A histidine on a target helix, with leucines and an isoleucine for neighbours, marks the middle of this binding site on the 13 kDa ribonucleoprotein-associated protein of Schizosaccharomyces pombe. Against it lies a 92-residue minibinder. All structures and changes in binding here are computed, and none is measured in the lab.

Target sequence: MSVNPKAFPLADSGLTQQILDLVQQASHYKQLRKGANEATKTLNRGISEFIVMAADTEPIEILLHLPLLCEDKNVPYVFVPSKAALGRACGVSRPVISASITTNEASDLLPQIQAIKLAIEKLLI

Starting binder: SEEEREREFRRKNRENKEEARKKFRELFKDEEEFEKKWKIVDALFEINGNIPLSKKRIKKLLAEQLAVVLRKLIPDITDKELEELVRLFVIN

In silico complex, binder last:
């Protein structure tokens, strides 16, 4: 029930569902990289549109470099409540603690990605 | 060159991870508990290898986070044991 205060910003239930739906579609379009290490790589390479993390990650400290790296790269980032739900959205049977939505200029997902990025940016104000 | 330093850093990080694994193993009686908890520390070393040395703030954070994680995984870890493991975490 309680959420780690270091998991900031936390998406509300409506935004969480939009993010998880987009993650599932991004997986289909091969615009998804799963895991904290893979997310780190996409940020270094400049190919990440935004980063999703799971607020129930234990220990959460294994994620906390990602907000700093996102800020350095001007990439939006957000926490969703459940690593189990994120894992299901990623299309795997295991929990996923972080995922990166990657850039594709030709993707049909562009409007949805842009909408989610704007919503995340309002949380970071 | 900066590329040579980054290659040497990644090599050292991998070598130190293997040494850290050996020291970490000594802290557990049970192999299953060691393997479960080592996966977490292993992930931090892998992330460190993917952060360039030039990202000084992030390198410092990763070392601090390793210390916090080690105390969470091994609540009775001694300061000496903690320092030995954190020292293996290459950040410069």
């Amino acid at each position: 029930m309680s959420v780690n205060p270091k998991a900031f910003p936390l998406a509300d239930s409506g935004l969480t569902q939009q993010i998880l739906d987009l993650v599932q579609q991004a997986s289909h379009y091969k615009q998804l990289r799963k895991g904290a290490n893979e997310a780190t790589k996409t940020l270094n390479r400049g190919i990440s549109e935004f980063i999703v993390m799971a607020a129930d990650t234990e220990p959460i400290e294994i994620l906390l470099h990602l907000p700093l790296l996102c800020e350095d790269k001007n990439v939006p980032y957000v926490f969703v409540p459940s690593k189990a739900a994120l894992g299901r959205a990623c299309g795997v049977s295991r929990p996923v603690i972080s995922a990166s939505i990657t850039t594709n200029e030709a993707s049909d997902l562009l409007p949805q990605i842009q909408a989610i990025k704007l919503a995340i940016e309002k949380l970071l104000i | 060159s900066e590329e040579e330093r980054e290659r040497e850093f990644r090599r050292k990080n991998r070598e130190n991870k293997e040494e850290a694994r050996k020291k970490f193993r000594e802290l557990f009686k049970d192999e299953e508990e060691f393997e479960k908890k080592w996966k977490i520390v292993d992930a931090l070393f892998e992330i460190n290898g993917n952060i360039p040395l030039s990202k000084k703030r992030i390198k410092k954070l990763l070392a601090e986070q390793l210390a916090v994680v080690l105390r969470k995984l091994i609540p009775d870890i001694t300061d000496k044991e903690l320092e030995e493991l954190v020292r293996l975490f290459v950040i410069n």

The histidine is target His65, and the binder meets the surrounding surface with helices 2 and 3 and the loop between them. Every substitution is in the binder. Each mutant is made from and compared with the baseline, the best design so far.

How does Lys55Leu + Gln65Ser compare with the starting binder?

Prediction: It underperforms by a wide margin in silico. In the baseline, loop residue Lys55 forms a salt bridge with target Asp72, and Gln65 on helix 3 rests against target Glu61 and Leu64. The mutant cannot be placed reliably on the target, so its contacts are unknown and neither substitution can be singled out.

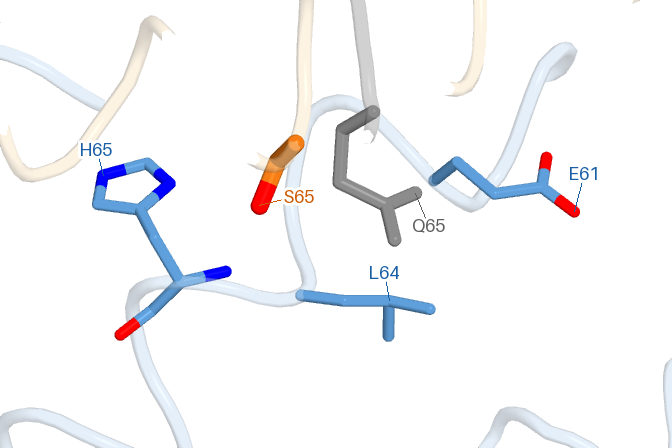
Gln65Ser is shown with target Glu61, Leu64 and His65, the old side chain in gray, the new one in orange and target residues in blue. The close-ups each come from a single predicted structure, whose polar contacts are dashed; the description keeps to bonds found in a majority of the models.

What follows from Leu44Gln + Glu46Thr + Ile47Ala + Val69Trp?

Prediction: This mutant falls far below the baseline, with no dependable binding geometry. Beforehand, Leu44 touches target Ile62, Ile47 meets target Asn37 and His65, Glu46 grazes that same asparagine, and Val69 sits on target Pro59. Lost hydrophobic surface or crowding by tryptophan could each be responsible.

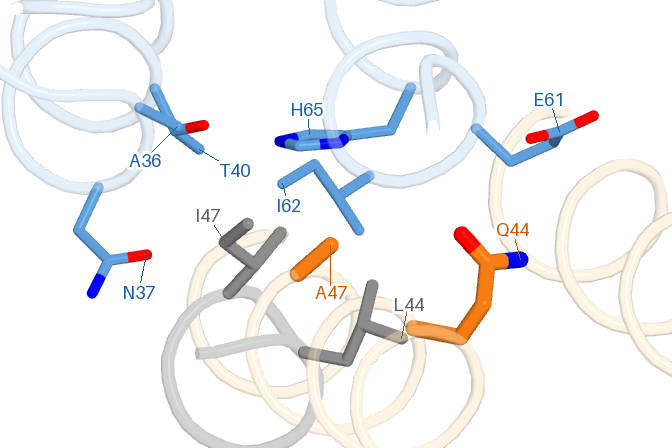
Ile47Ala + Leu44Gln appears with target Asn37, Ile62, His65 and their neighbours.

What does Leu61Phe + Gln65Asp do on helix 3?

Prediction: It ties with the baseline and is not kept. Phe61 contacts target Leu64 and Leu68, where leucine contacts His65 and Leu68. Asp65 retains only target Glu61, another acid, and binder Ile47 and Ile51 lose their respective contacts with target Asn37 and Thr40. Gains and losses may cancel.

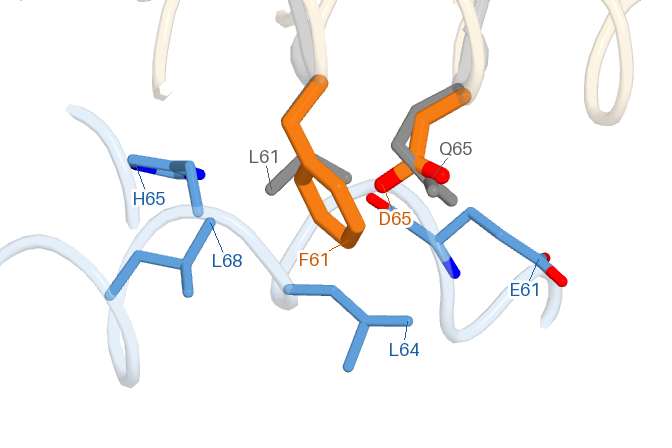
Leu61Phe + Gln65Asp is drawn with target Glu61, Leu64, His65 and Leu68.

How does Ile58Lys + Val68Tyr fare?

Prediction: It underperforms severely, and its placement on the target is uncertain. The original Ile58 lies against target Leu68 and Leu69, and Val68 against target Glu61. A charge at the leucine patch or a large ring in place of valine might disturb helix 3, but the two effects cannot be separated.

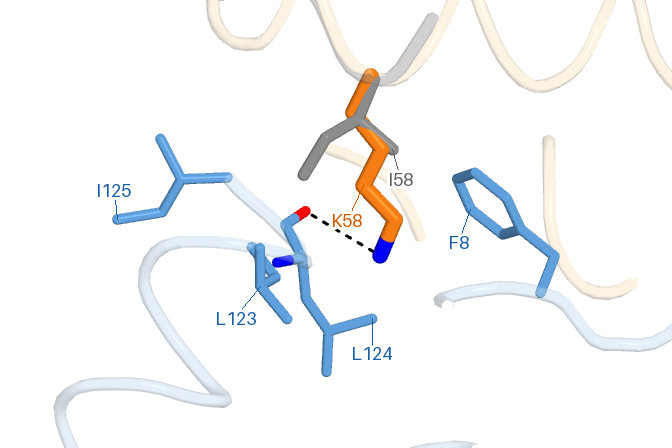
Ile58Lys is shown with the old binder laid onto the new pose, alongside target Phe8, Leu123, Leu124 and Ile125.

What is the effect of Asn50Ser on helix 2?

Prediction: Computed binding is essentially unchanged, so the baseline stays. Serine preserves both the hydrogen bond to target Asn37 and the backbone hydrogen bond to target Asn44. Contact with target Lys41 disappears, as does that between binder Gln65 and target Leu64. A small polar side chain seems sufficient here.

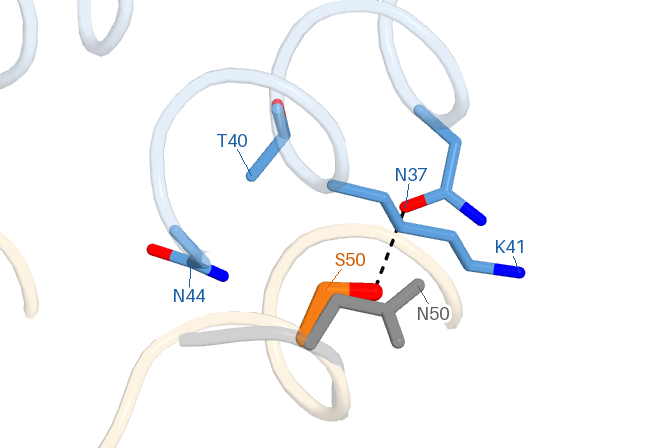
Asn50Ser appears with target Asn37, Thr40, Lys41 and Asn44.

Where does Lys39Glu + Lys55Leu rank?

Prediction: Level with the baseline, which remains in place. Binder position 39 has no lasting target contact with either charge. Leu55 gives up the salt bridge to target Asp72 and only brushes that residue and Leu69, but it also removes a positive charge near target Lys73, perhaps in compensation. This casts suspicion on Gln65Ser in the first mutant, without isolating it.

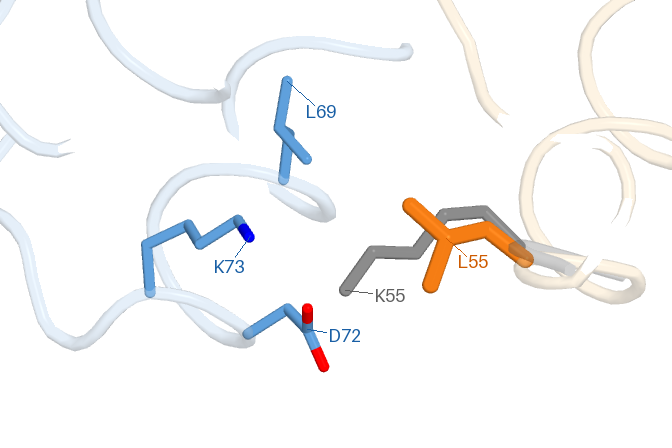
Lys55Leu is drawn with target Leu69, Asp72 and Lys73.

What happens with Ile47His?

Prediction: The result is a draw, and isoleucine stays. Histidine keeps the contacts with target Asn37 and His65, adds Ala36, and hydrogen-bonds to the backbone of target Ile62. Binder Arg57 gains a salt bridge to target Glu71, but Ile51 leaves target Thr40 and the packing of helix 3 shifts, possibly offsetting the additions.

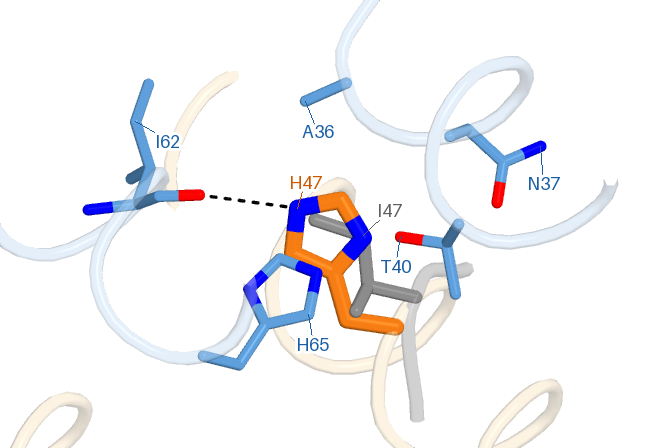
Ile47His is shown among target Ala36, Asn37, Thr40, Ile62 and His65.

How does the design respond to Lys72Asn?

Prediction: It underperforms heavily in silico. Lys72 on helix 3 forms a salt bridge with target Glu61, whereas the shorter, neutral asparagine finds no stable partner. Binder Ile40 also loses target Pro59, although Leu61 gains target Leu64. The charge pair probably secures this end of the interface.

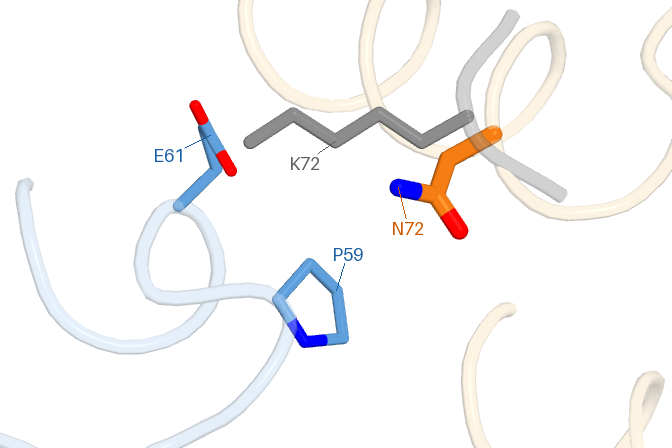
Lys72Asn appears with target Pro59 and Glu61.

What about Val68Lys, one helical turn away?

Prediction: Modelled binding drops sharply. Like valine, the lysine lies against target Glu61, but it brings its charge close to target Lys6. Binder Ile47, Leu61 and Gln65 each shed a contact, while Val69 and Lys72 settle against target Glu61. Repulsion is a plausible cause: a nearby acid does not ensure that lysine suits a position.

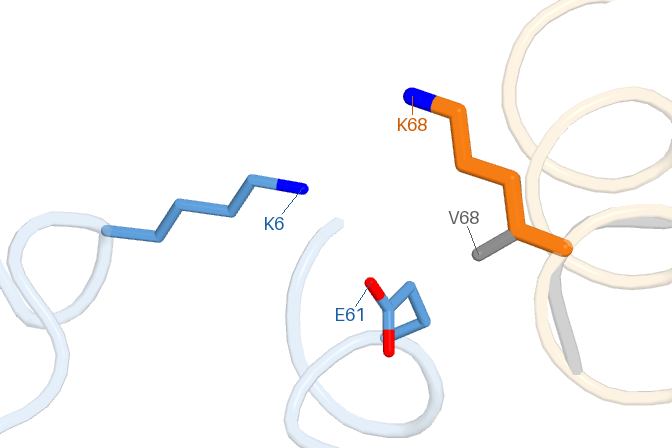
Val68Lys is drawn with target Lys6 and Glu61.

What does Leu61Thr change?

Prediction: The mutant matches the baseline and is set aside. The smaller threonine holds target Leu68 but lets go of His65. Elsewhere, binder Lys72 gains a salt bridge to target Glu58 and Ile51 loses target Thr40. Position 61 appears to tolerate a smaller, more polar residue.

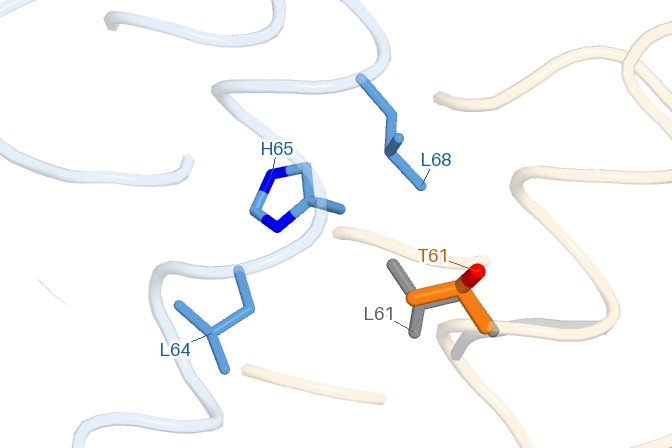
Leu61Thr is shown with target Leu64, His65 and Leu68.

How does Leu61Phe + Gln65Asn compare?

Prediction: It outperforms in silico and becomes the baseline. Phe61 adds target Leu64 to the His65 and Leu68 contacts of leucine. Asn65 gives up target Leu64 but stays against Glu61 and hydrogen-bonds to its backbone. The earlier Phe61 mutant differs only in having Asp65, so asparagine is favored over aspartate here, plausibly because an amide can donate a hydrogen bond and brings no negative charge to the glutamate.

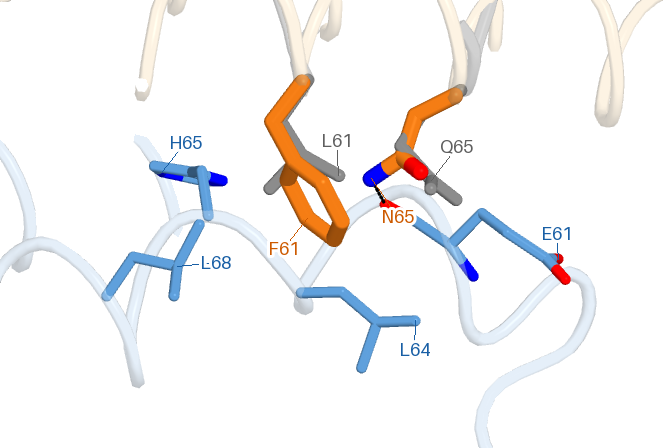
Leu61Phe + Gln65Asn appears with target Glu61, Leu64, His65 and Leu68.

What does Asn50Ser do on this baseline?

Prediction: Here it outperforms, and Ser50 is carried forward. As before, the hydrogen bonds to target Asn37 and Asn44 persist while contact with Lys41 is lost. The contacts do not explain why the same substitution is neutral in one background and helpful in another.

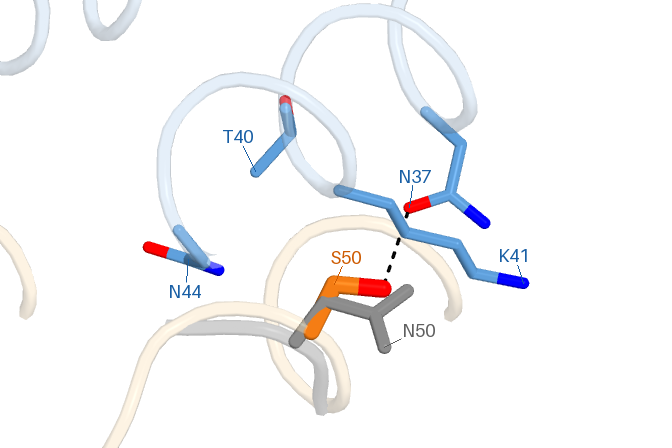
Asn50Ser is drawn with target Asn37, Thr40, Lys41 and Asn44.

What comes of Ala43Glu + Leu44Phe + Leu66Phe + Val69Ala?

Prediction: The combination outperforms, and all four substitutions join the baseline. Unlike alanine, Glu43 reaches the target, touching Ile62 and hydrogen-bonding to the backbone of Asn37. Phe44 covers target Glu61 as well as Ile62, Ala69 keeps valine's contact with target Pro59, and position 66 makes no persistent contact either way.

Binder Ile47, Ile51 and Lys72 gain packing against target Ile62, His65 and Glu61, respectively, while Asn65 loses its hydrogen bond. Fuller enclosure of target Ile62 may account for the improvement, though no single substitution can be credited.

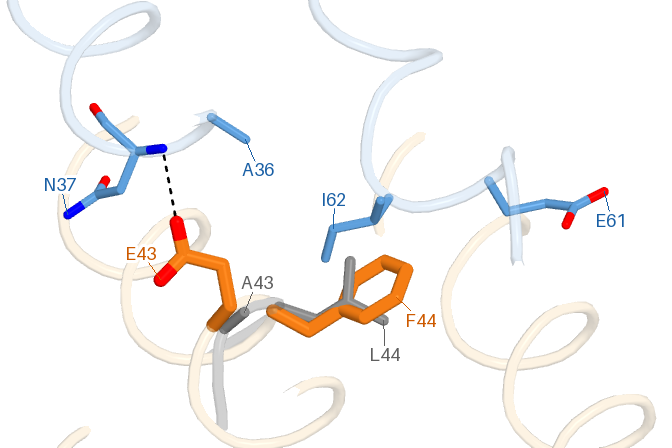
Ala43Glu + Leu44Phe is shown with target Ala36, Asn37, Glu61 and Ile62.

How does Ile40Tyr fare on helix 2?

Prediction: It makes no clear difference and is not adopted. Tyrosine keeps target Pro59, reaches Ile62 and hydrogen-bonds to the backbone of Glu58. Binder Lys72 and Leu73 also meet target Pro59, but Ile47 loses target Ile62. A larger set of contacts need not mean stronger predicted binding.

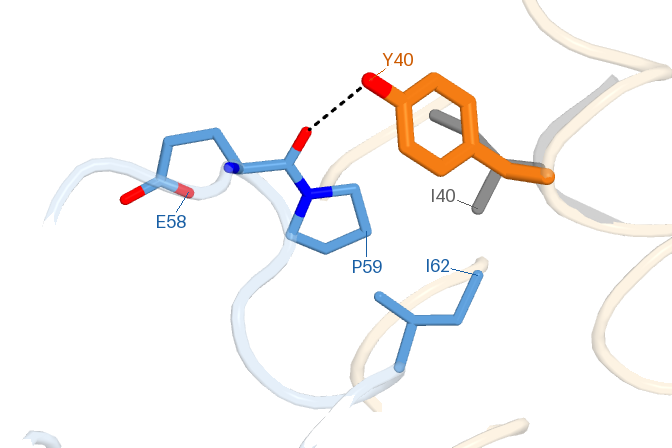
Ile40Tyr appears with target Glu58, Pro59 and Ile62.

What is the effect of Lys55Leu + Arg87Glu?

Prediction: Performance holds steady, and the baseline is retained. Leu55 only skims target Asn44 and Leu69, again removing both the attraction to target Asp72 and the likely repulsion from Lys73. Position 87, on binder helix 4, has no regular target partner before or after. The loop's salt bridge seems dispensable.

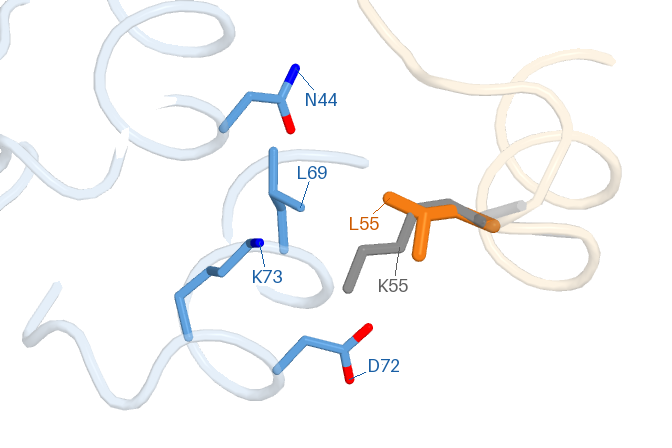
Lys55Leu is drawn with target Asn44, Leu69, Asp72 and Lys73.

Where does Glu43Val + Ile58Arg rank?

Prediction: It underperforms the baseline. Val43 still touches target Ile62 but cannot hydrogen-bond to Asn37 as glutamate does. Arg58 keeps target Leu68 and Leu69 and takes over the Asp72 salt bridge from binder Lys55, while Ile47 and Ile51 lose target Ile62 and His65. Either the missing hydrogen bond or a charge beside the leucines could be the cost.

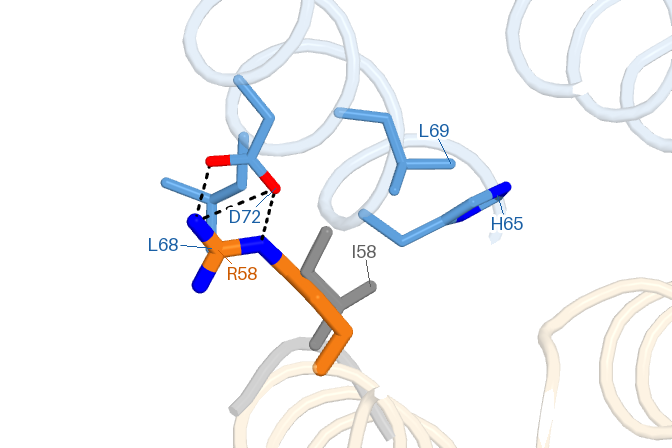
Ile58Arg is shown with target His65, Leu68, Leu69 and Asp72.

What happens with Phe44Leu + Phe61Leu + Asn65Ser + Ala69Val?

Prediction: In silico, the mutant underperforms. Leu44 keeps target Ile62 but loses Glu61, while Leu61 and Val69 touch the same target residues as their predecessors. Ser65 trades target Leu64 for a hydrogen bond to the Glu61 backbone. Despite some new contacts from binder Glu43 and Arg57, Ile47 and Ile51 again lose target Ile62 and His65, suggesting looser central packing from the set as a whole.

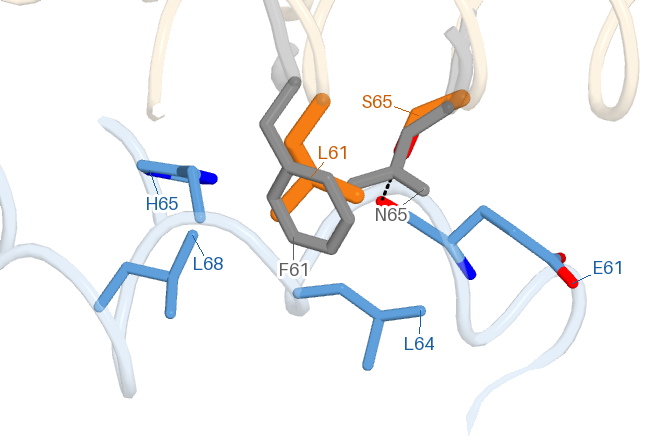
Phe61Leu + Asn65Ser appears with target Glu61, Leu64, His65 and Leu68.

How does the design respond to Phe61Lys?

Prediction: It performs on a par with the baseline, which keeps Phe61. Lysine loses target Leu64 but still lies against Leu68, presumably through its hydrocarbon stem. Every residue tried at binder position 61 preserves that contact, which may explain the tolerance.

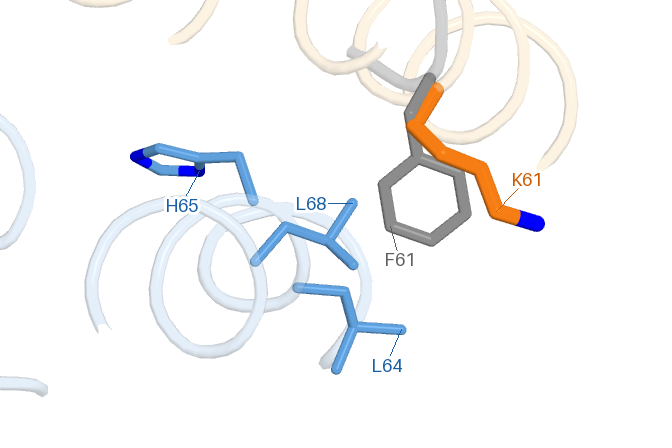
Phe61Lys is drawn with target Leu64, His65 and Leu68.

The best design overall carries Ala43Glu + Leu44Phe + Asn50Ser + Leu61Phe + Gln65Asn + Leu66Phe + Val69Ala. It far outperforms the starting binder in silico, and its interface is modelled with confidence.

Final binder: SEEEREREFRRKNRENKEEARKKFRELFKDEEEFEKKWKIVDEFFEINGSIPLSKKRIKKFLAENFAVALRKLIPDITDKELEELVRLFVIN

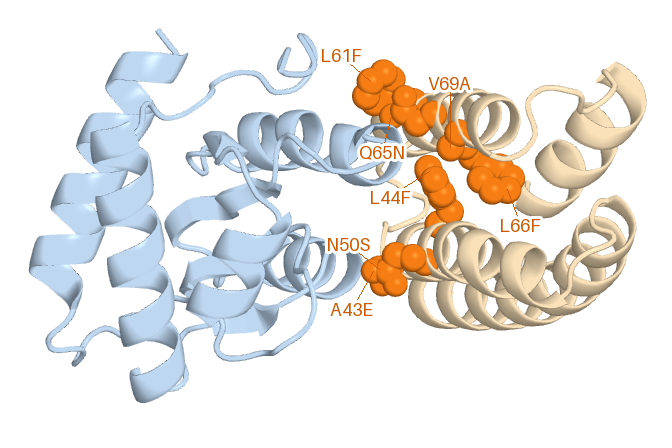
The whole final complex is shown with the target in pale blue, the binder in pale orange and the side chains that differ from the start as orange spheres.

For this target, the predictions favor a hydrophobic centre with carefully placed polar groups around it. On binder helix 2, Phe44 and Ile47 cover target Ile62, Glu43 and a small polar Ser50 hydrogen-bond to target Asn37, and Ile40 meets target Pro59. On helix 3, Ile58 covers target Leu68 and Leu69, and Leu62 rests against target His65. Support for the choices at binder positions 43, 44 and 58 comes only from combined substitutions.

Around target Glu61, the predictions favor lysine at binder position 72 for the salt bridge, a neutral amide at 65 and a compact, uncharged residue at 68. Binder positions 40, 55 and 61 allow more variety, and 47 accepts histidine. They argue against removing the charge of Lys72 or placing lysine at 68 near target Lys6 and, more tentatively, against a positive charge at 58 or aspartate or serine at 65.